Edits to a nanobody against a DUF721 domain-containing protein

The target was a bacterial DUF721 domain-containing protein.

Target sequence: MGIRFFKPEKGPEKIGDILSKLFVAKGWGRKQERLKLEKSWAEAAGEEYAEHTRVLVLKKGVLEVSVDSSALLQELTQYQKRPILTRLRKLLPASVLTDLRFKYGKAK

Starting nanobody, numbered sequentially along the chain: EVQLVESGGGLVQAGGSLGLSCSASGLILSQTITGWYRQAPGKQREFVARIFYANYIYYADTVKGRFTISRDNAKNTVYLQMNSLKPEDTAVYYCSSRDGNQPRYWGQGTLVTVSS

Folding the sequences together gives this model.
């Protein structure tokens, strides 16, 4: 689905739209949305993992996170994914977070 | 009851070496993130070295190449070998261990003094 012309979905807001409107109404833009994701990730993962990771994007319920070490990527994927996902679901309001995906990449 | 006990501190000349140990009871160090921190008089506590669950190791820039962290799982002990010591390394050294986002456990500290 590119940007082909479609009428907006029925109703004023999808879940993502509601969050964006709340942030705009409080003077928060995309920067504040991203800050919330980054803070929630750091709280859920813990500072030691957060120092070596970077939140990339949340789309279709999947949070993508880059990890700057292949060994740490394996550790997060194999041992920490489920506990962290459980904690994230408590921190991200109105979000339908279904999965975490880790990829090797820069932490900055 | 979780206990972390540091040992090995003392007085050493600049350029010398010293090995620190952190022994744990009530906690399996191979299943946690364990690290060394230090606090010089009048300064904030600062990170020194960390070893992760799967043996990924990370050092502060100020000690990289001089200090080595390691873990002996059979003894449930984490070590910090400190070489080429400088007076700036003088501090109380603390062992710390954490499982996920759980509260962090701390030892009581061991004093390292590096004389000129």
């Amino acid at each position: 689905m590119g940007i082909r012309f479609f009428k907006p979905e029925k109703g004023p807001e999808k879940i993502g739209d509601i969050l964006s409107k709340l942030f705009v109404a409080k003077g928060w833009g995309r920067k504040q949305e991203r800050l919330k994701l980054e803070k929630s990730w750091a709280e859920a993962a813990g500072e030691e993992y957060a120092e070596h990771t970077r939140v990339l994007v949340l789309k279709k319920g999947v949070l993508e996170v880059s990890v700057d070490s292949s060994a740490l990527l394996q550790e997060l994927t194999q041992y920490q994914k489920r506990p962290i996902l459980t904690r994230l679901r408590k921190l991200l309001p109105a979000s339908v977070l279904t999965d975490l995906r880790f990829k090797y990449g820069k932490a900055k | 009851e979780v206990q972390l006990v540091e040992s090995g501190g003392g007085l050493v000349q600049a350029g010398g070496s010293l090995g620190l140990s952190c022994s744990a009871s009530g906690l399996i160090l191979s299943q946690t993130i364990t690290g060394w921190y230090r606090q010089a008089p009048g300064k904030q506590r600062e990170f020194v070295a960390r070893i992760f669950y799967a043996n990924y190791i990370y050092y502060a820039d100020t000690v990289k190449g001089r200090f080595t962290i390691s873990r002996d799982n059979a003894k449930n002990t984490v070590y910090l070998q400190m070489n080429s010591l400088k007076p700036e390394d003088t501090a109380v050294y603390y062992c710390s261990s954490r499982d996920g986002n759980q509260p962090r456990y701390w030892g009581q500290g061991t004093l390292v003094t590096v004389s000129s």

All structures and binding outcomes described here were predicted by computation, and none was measured in an assay.

1. The first candidate carried Y53→I in CDR2, where the tyrosine lay against target E75 and Y79. The predicted effect on binding was favorable, and the candidate became the template for further edits. I53 lost target Y79 but kept its packing and backbone hydrogen bond with target E75, while binder N101 gained a hydrogen bond to target R87. The aromatic ring was apparently dispensable.

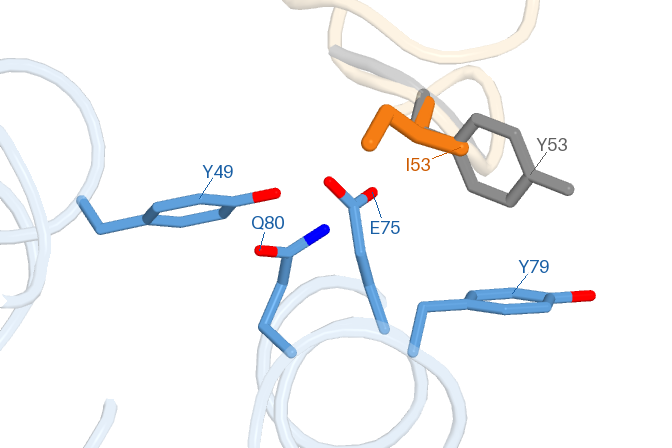
Y53→I is shown with the old side chain in gray, the new one in orange, and target Y49, E75, Y79 and Q80 in blue. Each close-up shows one of several predicted models, with close polar atoms joined by dashes; some don't hold up in repeat predictions, and the text doesn't count them.

2. This candidate combined I33→T (CDR1), I53→P and N101→D (CDR3). I33 had touched target E48 and Y49, I53 had met target E75, and N101 had hydrogen-bonded to target R87 and the E43 backbone. Predicted binding came out far weaker than for the template, which was retained. No reliable bound structure emerged, so contacts could not explain the loss.

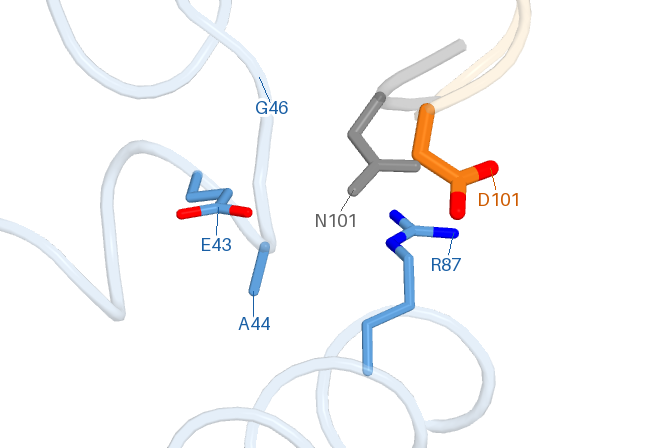
N101→D is shown with target E43, A44, G46 and R87.

3. I53→L, Y58→A (CDR2) and N101→A replaced residues that contacted, respectively, target E75, H52, and both E43 and R87. Once they were introduced, the modelled interaction persisted about unaltered, and the template stayed. L53 preserved the isoleucine's contacts, A58 only grazed target H52, and A101 rested on target A44 and R87 without hydrogen bonds. Binder A54 stopped packing against target E75. The edits were either individually tolerated or offset one another.

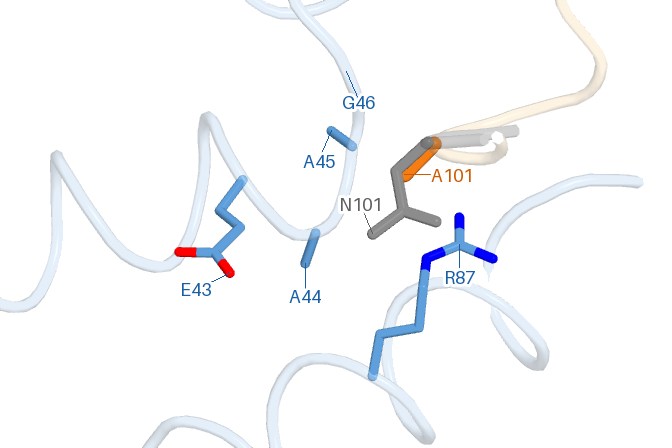
N101→A is shown with target E43, A44, A45, G46 and R87.

4. I33→T alone replaced the isoleucine lying against target E48 and Y49. The edit pushed predicted binding downward and was not kept. T33 still met target E48 but no longer Y49, suggesting that a smaller, more polar side chain covered this aromatic patch poorly.

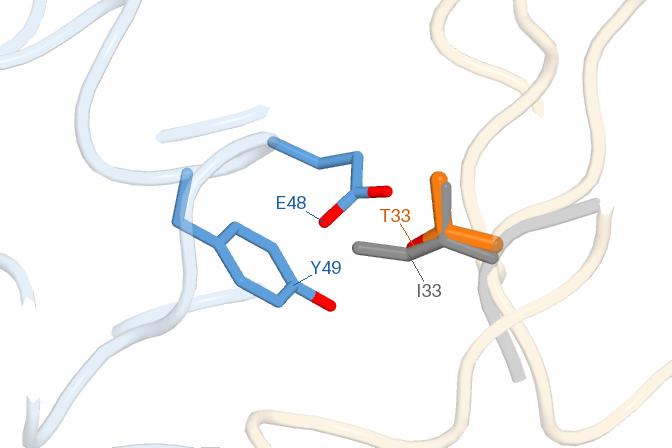
I33→T is shown with target E48 and Y49.

5. I33→V was joined by R50→G and F52→L in CDR2. All three original residues touched target E48. In addition, I33 met target Y49, R50 formed a salt bridge with target E51, and F52 nestled among target Y49, H52 and L72. The computed call was greatly weakened binding, and the template stood. The complex could not be modelled reliably. Losing bulk and a charge pair together was a plausible cause, but no edit was isolated.

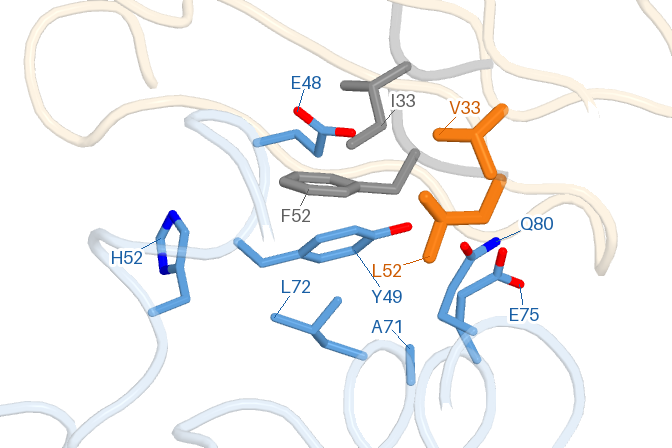
F52→L and I33→V are shown with target residues including E48, Y49, H52 and L72.

6. Y58→D replaced a tyrosine that leaned on target H52. The edit was of interest because it improved predicted binding, and it entered the template. D58 maintained the packing and added a hydrogen bond to target H52, whose imidazole is a natural partner for a carboxylate. That bond probably outweighed repulsion from nearby target E51.

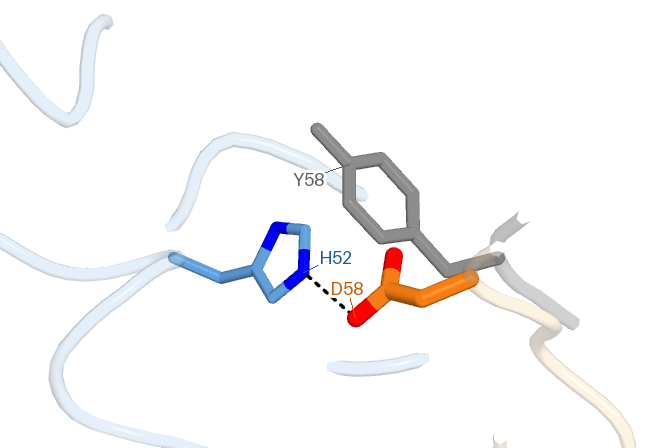
Y58→D is shown with target H52.

7. I33→T was applied to the new template, in which I33 still touched target E48 and Y49. Its effect on predicted binding was detrimental, and it was set aside. Threonine again retained only the contact with target E48, so D58 apparently had not reduced the need to cover target Y49.

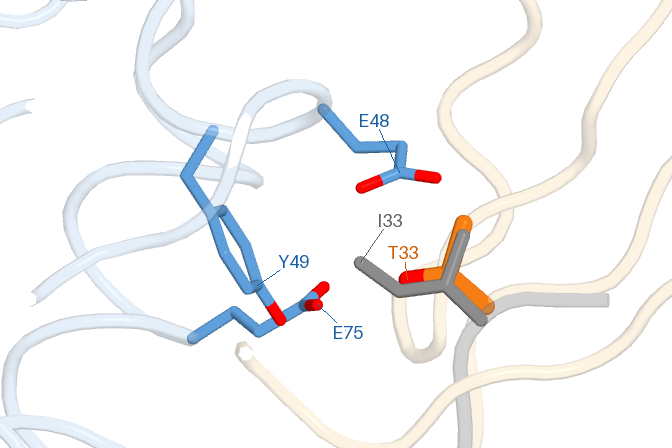
I33→T is shown with target E48, Y49 and E75.

8. G100→T, Q102→M and P103→N altered CDR3. G100 had only brushed target A45, Q80 and R87, and the other two made no lasting contact. Predicted binding came out stronger than for the template, and all three edits were carried forward. T100 lay against target Q80 and made a backbone hydrogen bond to target R87, M102 covered target A45, G46 and R87, and N103 remained unengaged. Binder R98 gained a hydrogen bond to the target A45 backbone, while binder N101 lost its hold on target E43 and R87. The added packing probably seated the loop better, although no single edit could be credited.

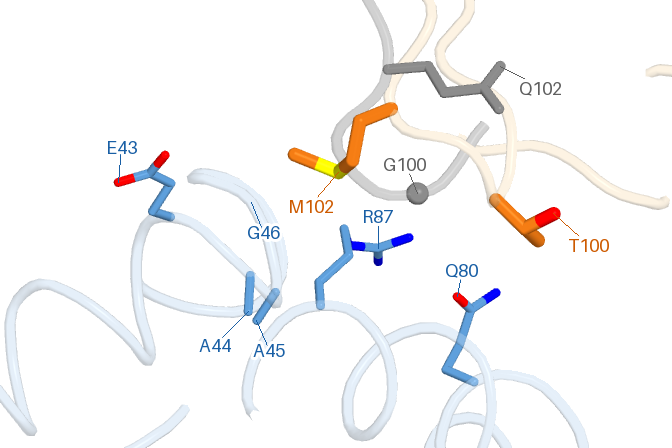
G100→T and Q102→M are shown with target residues including A45, G46, Q80 and R87.

9. I33→T was next made alongside the revised CDR3, replacing the same contacts with target E48 and Y49. Once it was introduced, the modelled interaction weakened, and the template kept isoleucine. T33 lost target Y49, and binder R98 lost its hydrogen bond to target A45. The same penalty on three templates pointed to a need for hydrophobic bulk here.

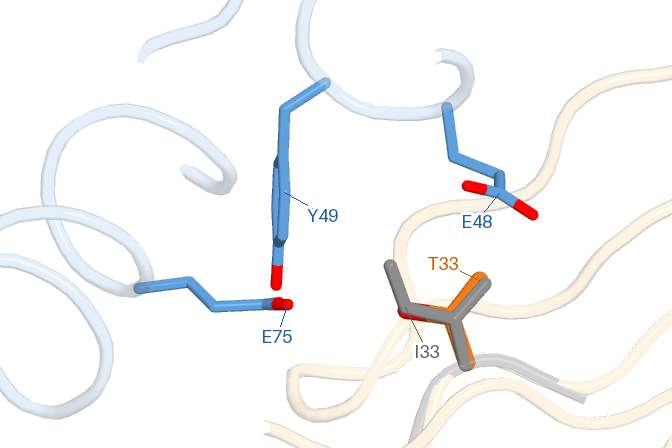
I33→T is shown near target E48, Y49 and E75.

10. I57→T changed a CDR2 residue that had no persistent contact with the target. The edit moved predicted binding essentially nowhere and was not adopted. T57 also stayed off the target, which likely explained the tolerance, although neighboring binder Y56 picked up a contact with target A71.

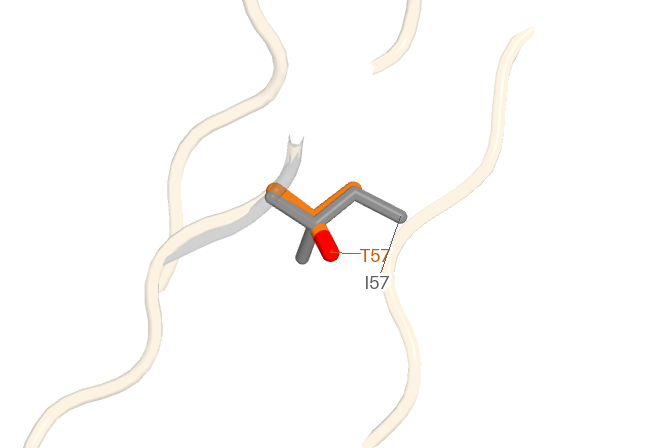
I57→T is shown with no target residue close enough to draw.

11. This candidate carried I33→T, A54→V (CDR2) and N101→D. I33 had rested on target E48 and Y49, A54 had met target E75 through packing and a backbone hydrogen bond, and N101 had grazed target R87. The prediction was weakened binding, leaving the template in place. V54 added a contact with target A71, and D101 stayed marginal. T33 made only glancing contacts, and binder R98 lost its bond to target A45. Given its earlier results, I33→T could have accounted for the decline.

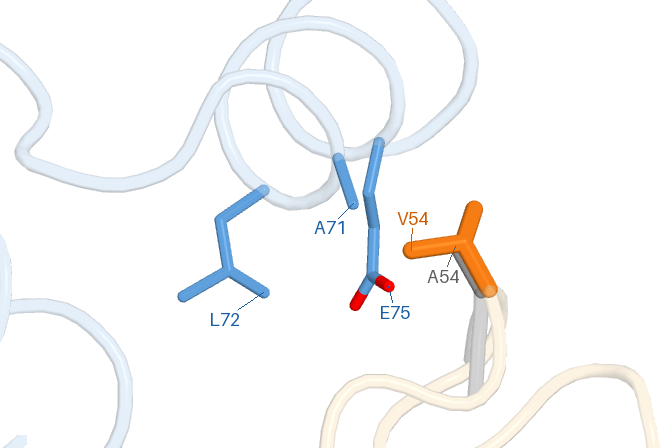
A54→V is shown with target A71, L72 and E75.

12. N101→D was tested alone, at a position that only brushed target R87. The edit was informative because it did not appreciably move predicted binding, and the template was retained. D101 likewise only skimmed target R87 and formed no salt bridge, suggesting that an opposite charge offered little without close contact.

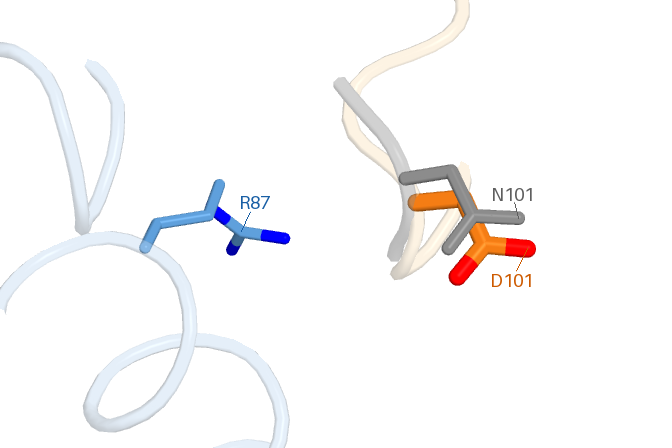
N101→D is shown with target R87.

13. F52→R, Y56→W and D58→G altered CDR2. F52 had contacted target E48, Y49, H52 and L72, Y56 had covered target H52, S69 and L72, and D58 had hydrogen-bonded to target H52. The predicted effect was strongly detrimental, and the candidate was dropped. R52 formed a salt bridge with target E75, W56 took over the phenylalanine's former partners, and G58 disengaged. Binder I53 and A54 lost their backbone hydrogen bonds to target E75. The new charge pair apparently could not compensate for a rearranged loop.

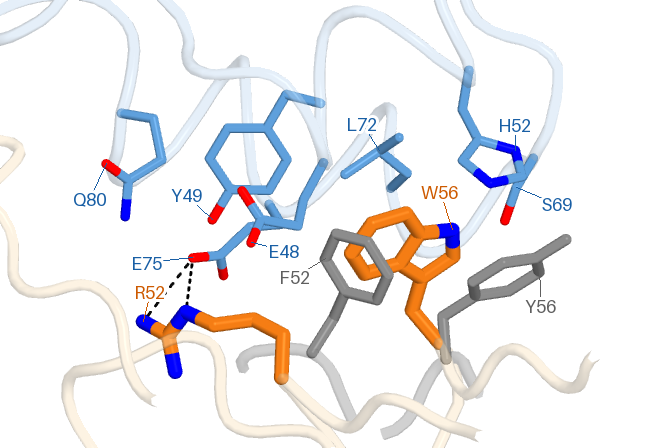
Y56→W and F52→R are shown with target residues including E48, Y49, H52, L72 and E75.

14. I33→L, R50→M and R98→L (CDR3) came together. I33 had touched target E48 and Y49, while R50 and R98 had formed salt bridges with target E51 and E48, respectively. Computed binding came out weaker than for the template, which stayed. L33 kept both contacts and binder F52 gained one with target E75, but M50 and L98 scarcely reached target E48. The likeliest cause was the loss of both salt bridges and of the R98 hydrogen bond to target A45.

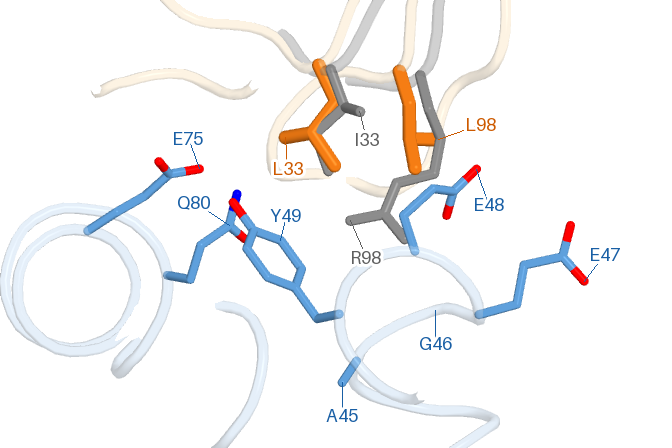
I33→L and R98→L are shown with target residues including A45, E47, E48 and Y49.

15. M102→N replaced the methionine lying across target A45, G46 and R87. Once it was introduced, the predicted interaction remained about the same, and the template kept methionine. N102 still met target R87 and hydrogen-bonded to the target E43 backbone. Binder R98 exchanged its bond to target A45 for packing against target E48. The gains and losses appeared to balance.

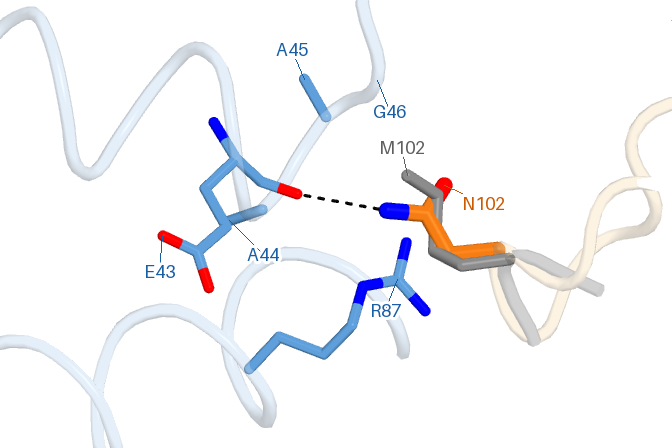
M102→N is shown with target E43, A44, A45, G46 and R87.

16. This candidate combined I33→S, Y56→M and D58→L. I33 had met target E48 and Y49, Y56 had touched target H52, S69 and L72, and D58 had hydrogen-bonded to target H52. The edits pushed predicted binding sharply downward and were discarded. S33 hardly reached target E48, M56 lay against target A71 and L72, and L58 met target H52 without a hydrogen bond. The salt bridge from binder R50 to target E51 disappeared, as did packing of binder I53 and A54 against target E75. New contacts, including a salt bridge from binder R98 to target E47, apparently fell short of compensating.

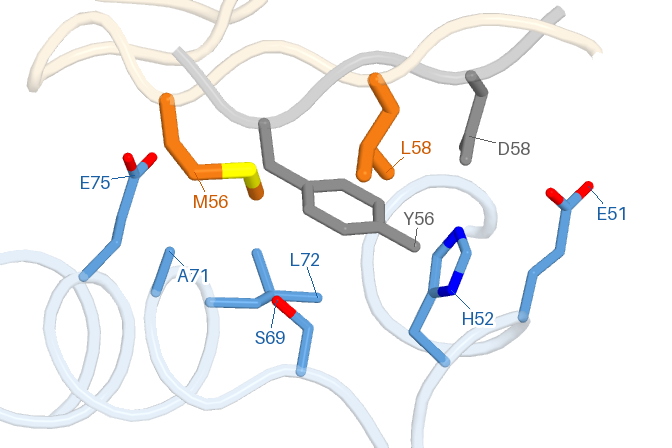
Y56→M and D58→L are shown with target residues including E51, H52, S69, A71 and L72.

17. I28→T changed a CDR1 residue with no sustained target contact. The computed call was essentially unchanged binding, and the template stood. T28 was equally uninvolved, so polarity at this position probably mattered little to the interface.

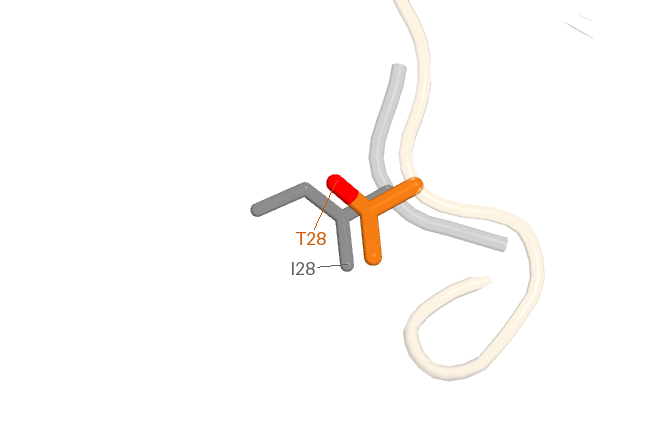
I28→T is shown with no target residue near enough to draw.

18. D58→N, R98→E and T100→I were made together. D58 had hydrogen-bonded to target H52, R98 had engaged target E48 and the A45 backbone, and T100 had contacted target Q80 and R87. The combination was notable because it severely impaired predicted binding, and it was not kept. N58 and I100 preserved their hydrogen bonds, though N58 lost its packing and I100 shifted from target Q80 to P83. Binder M102 lost target G46. E98 placed a negative charge beside target E48, and this switch from attraction to repulsion was a likely cause, though not an isolated one.

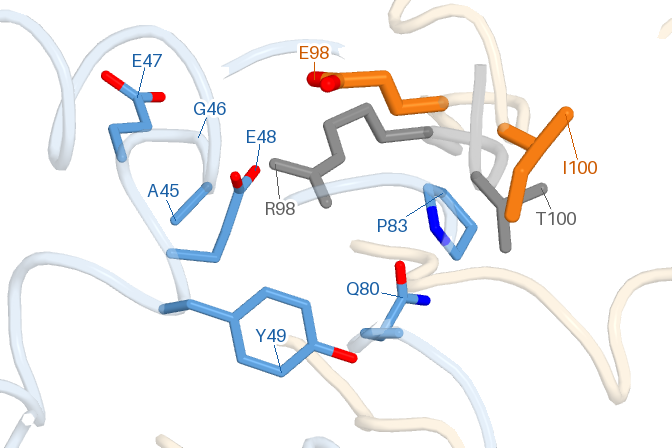
T100→I and R98→E are shown with target residues including A45, E47, E48, Q80 and P83.

The best design was candidate 8, which carried Y53→I, Y58→D, G100→T, Q102→M and P103→N. It was predicted to bind far better than the starting nanobody, with a confidently modelled interface.

Final sequence: EVQLVESGGGLVQAGGSLGLSCSASGLILSQTITGWYRQAPGKQREFVARIFIANYIDYADTVKGRFTISRDNAKNTVYLQMNSLKPEDTAVYYCSSRDTNMNRYWGQGTLVTVSS

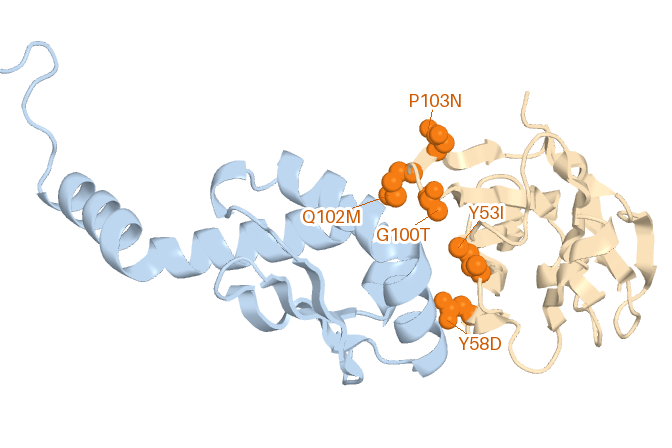
The final complex is shown with the target in pale blue, the binder in pale orange, and side chains that differ from the start as orange spheres.

The predictions favored a binder that met the target's acidic helix (E47, E48 and E51) with positive charge, supplied by R50, R98 and the unedited R104. They also favored hydrophobic bulk at binder position 33, against target Y49. The best designs retained aromatic F52 and Y56 over target H52 and L72, although these residues, like R50 and R98, were changed only in combinations.

At binder position 53, isoleucine was preferred to tyrosine, with positions 53 and 54 keeping their backbone hydrogen bonds to target E75. Position 58 favored aspartate, which hydrogen-bonded to target H52. In CDR3, T100, M102 and N103 were favored as a group, with the first two reaching the surface around target R87, and asparagine served about as well at 102.

Single edits at binder positions 28, 57 and 101 made little predicted difference. The clearest choice to avoid was threonine at 33. The predictions also disfavored combinations that removed or reversed the positive charges, or replaced F52 or Y56.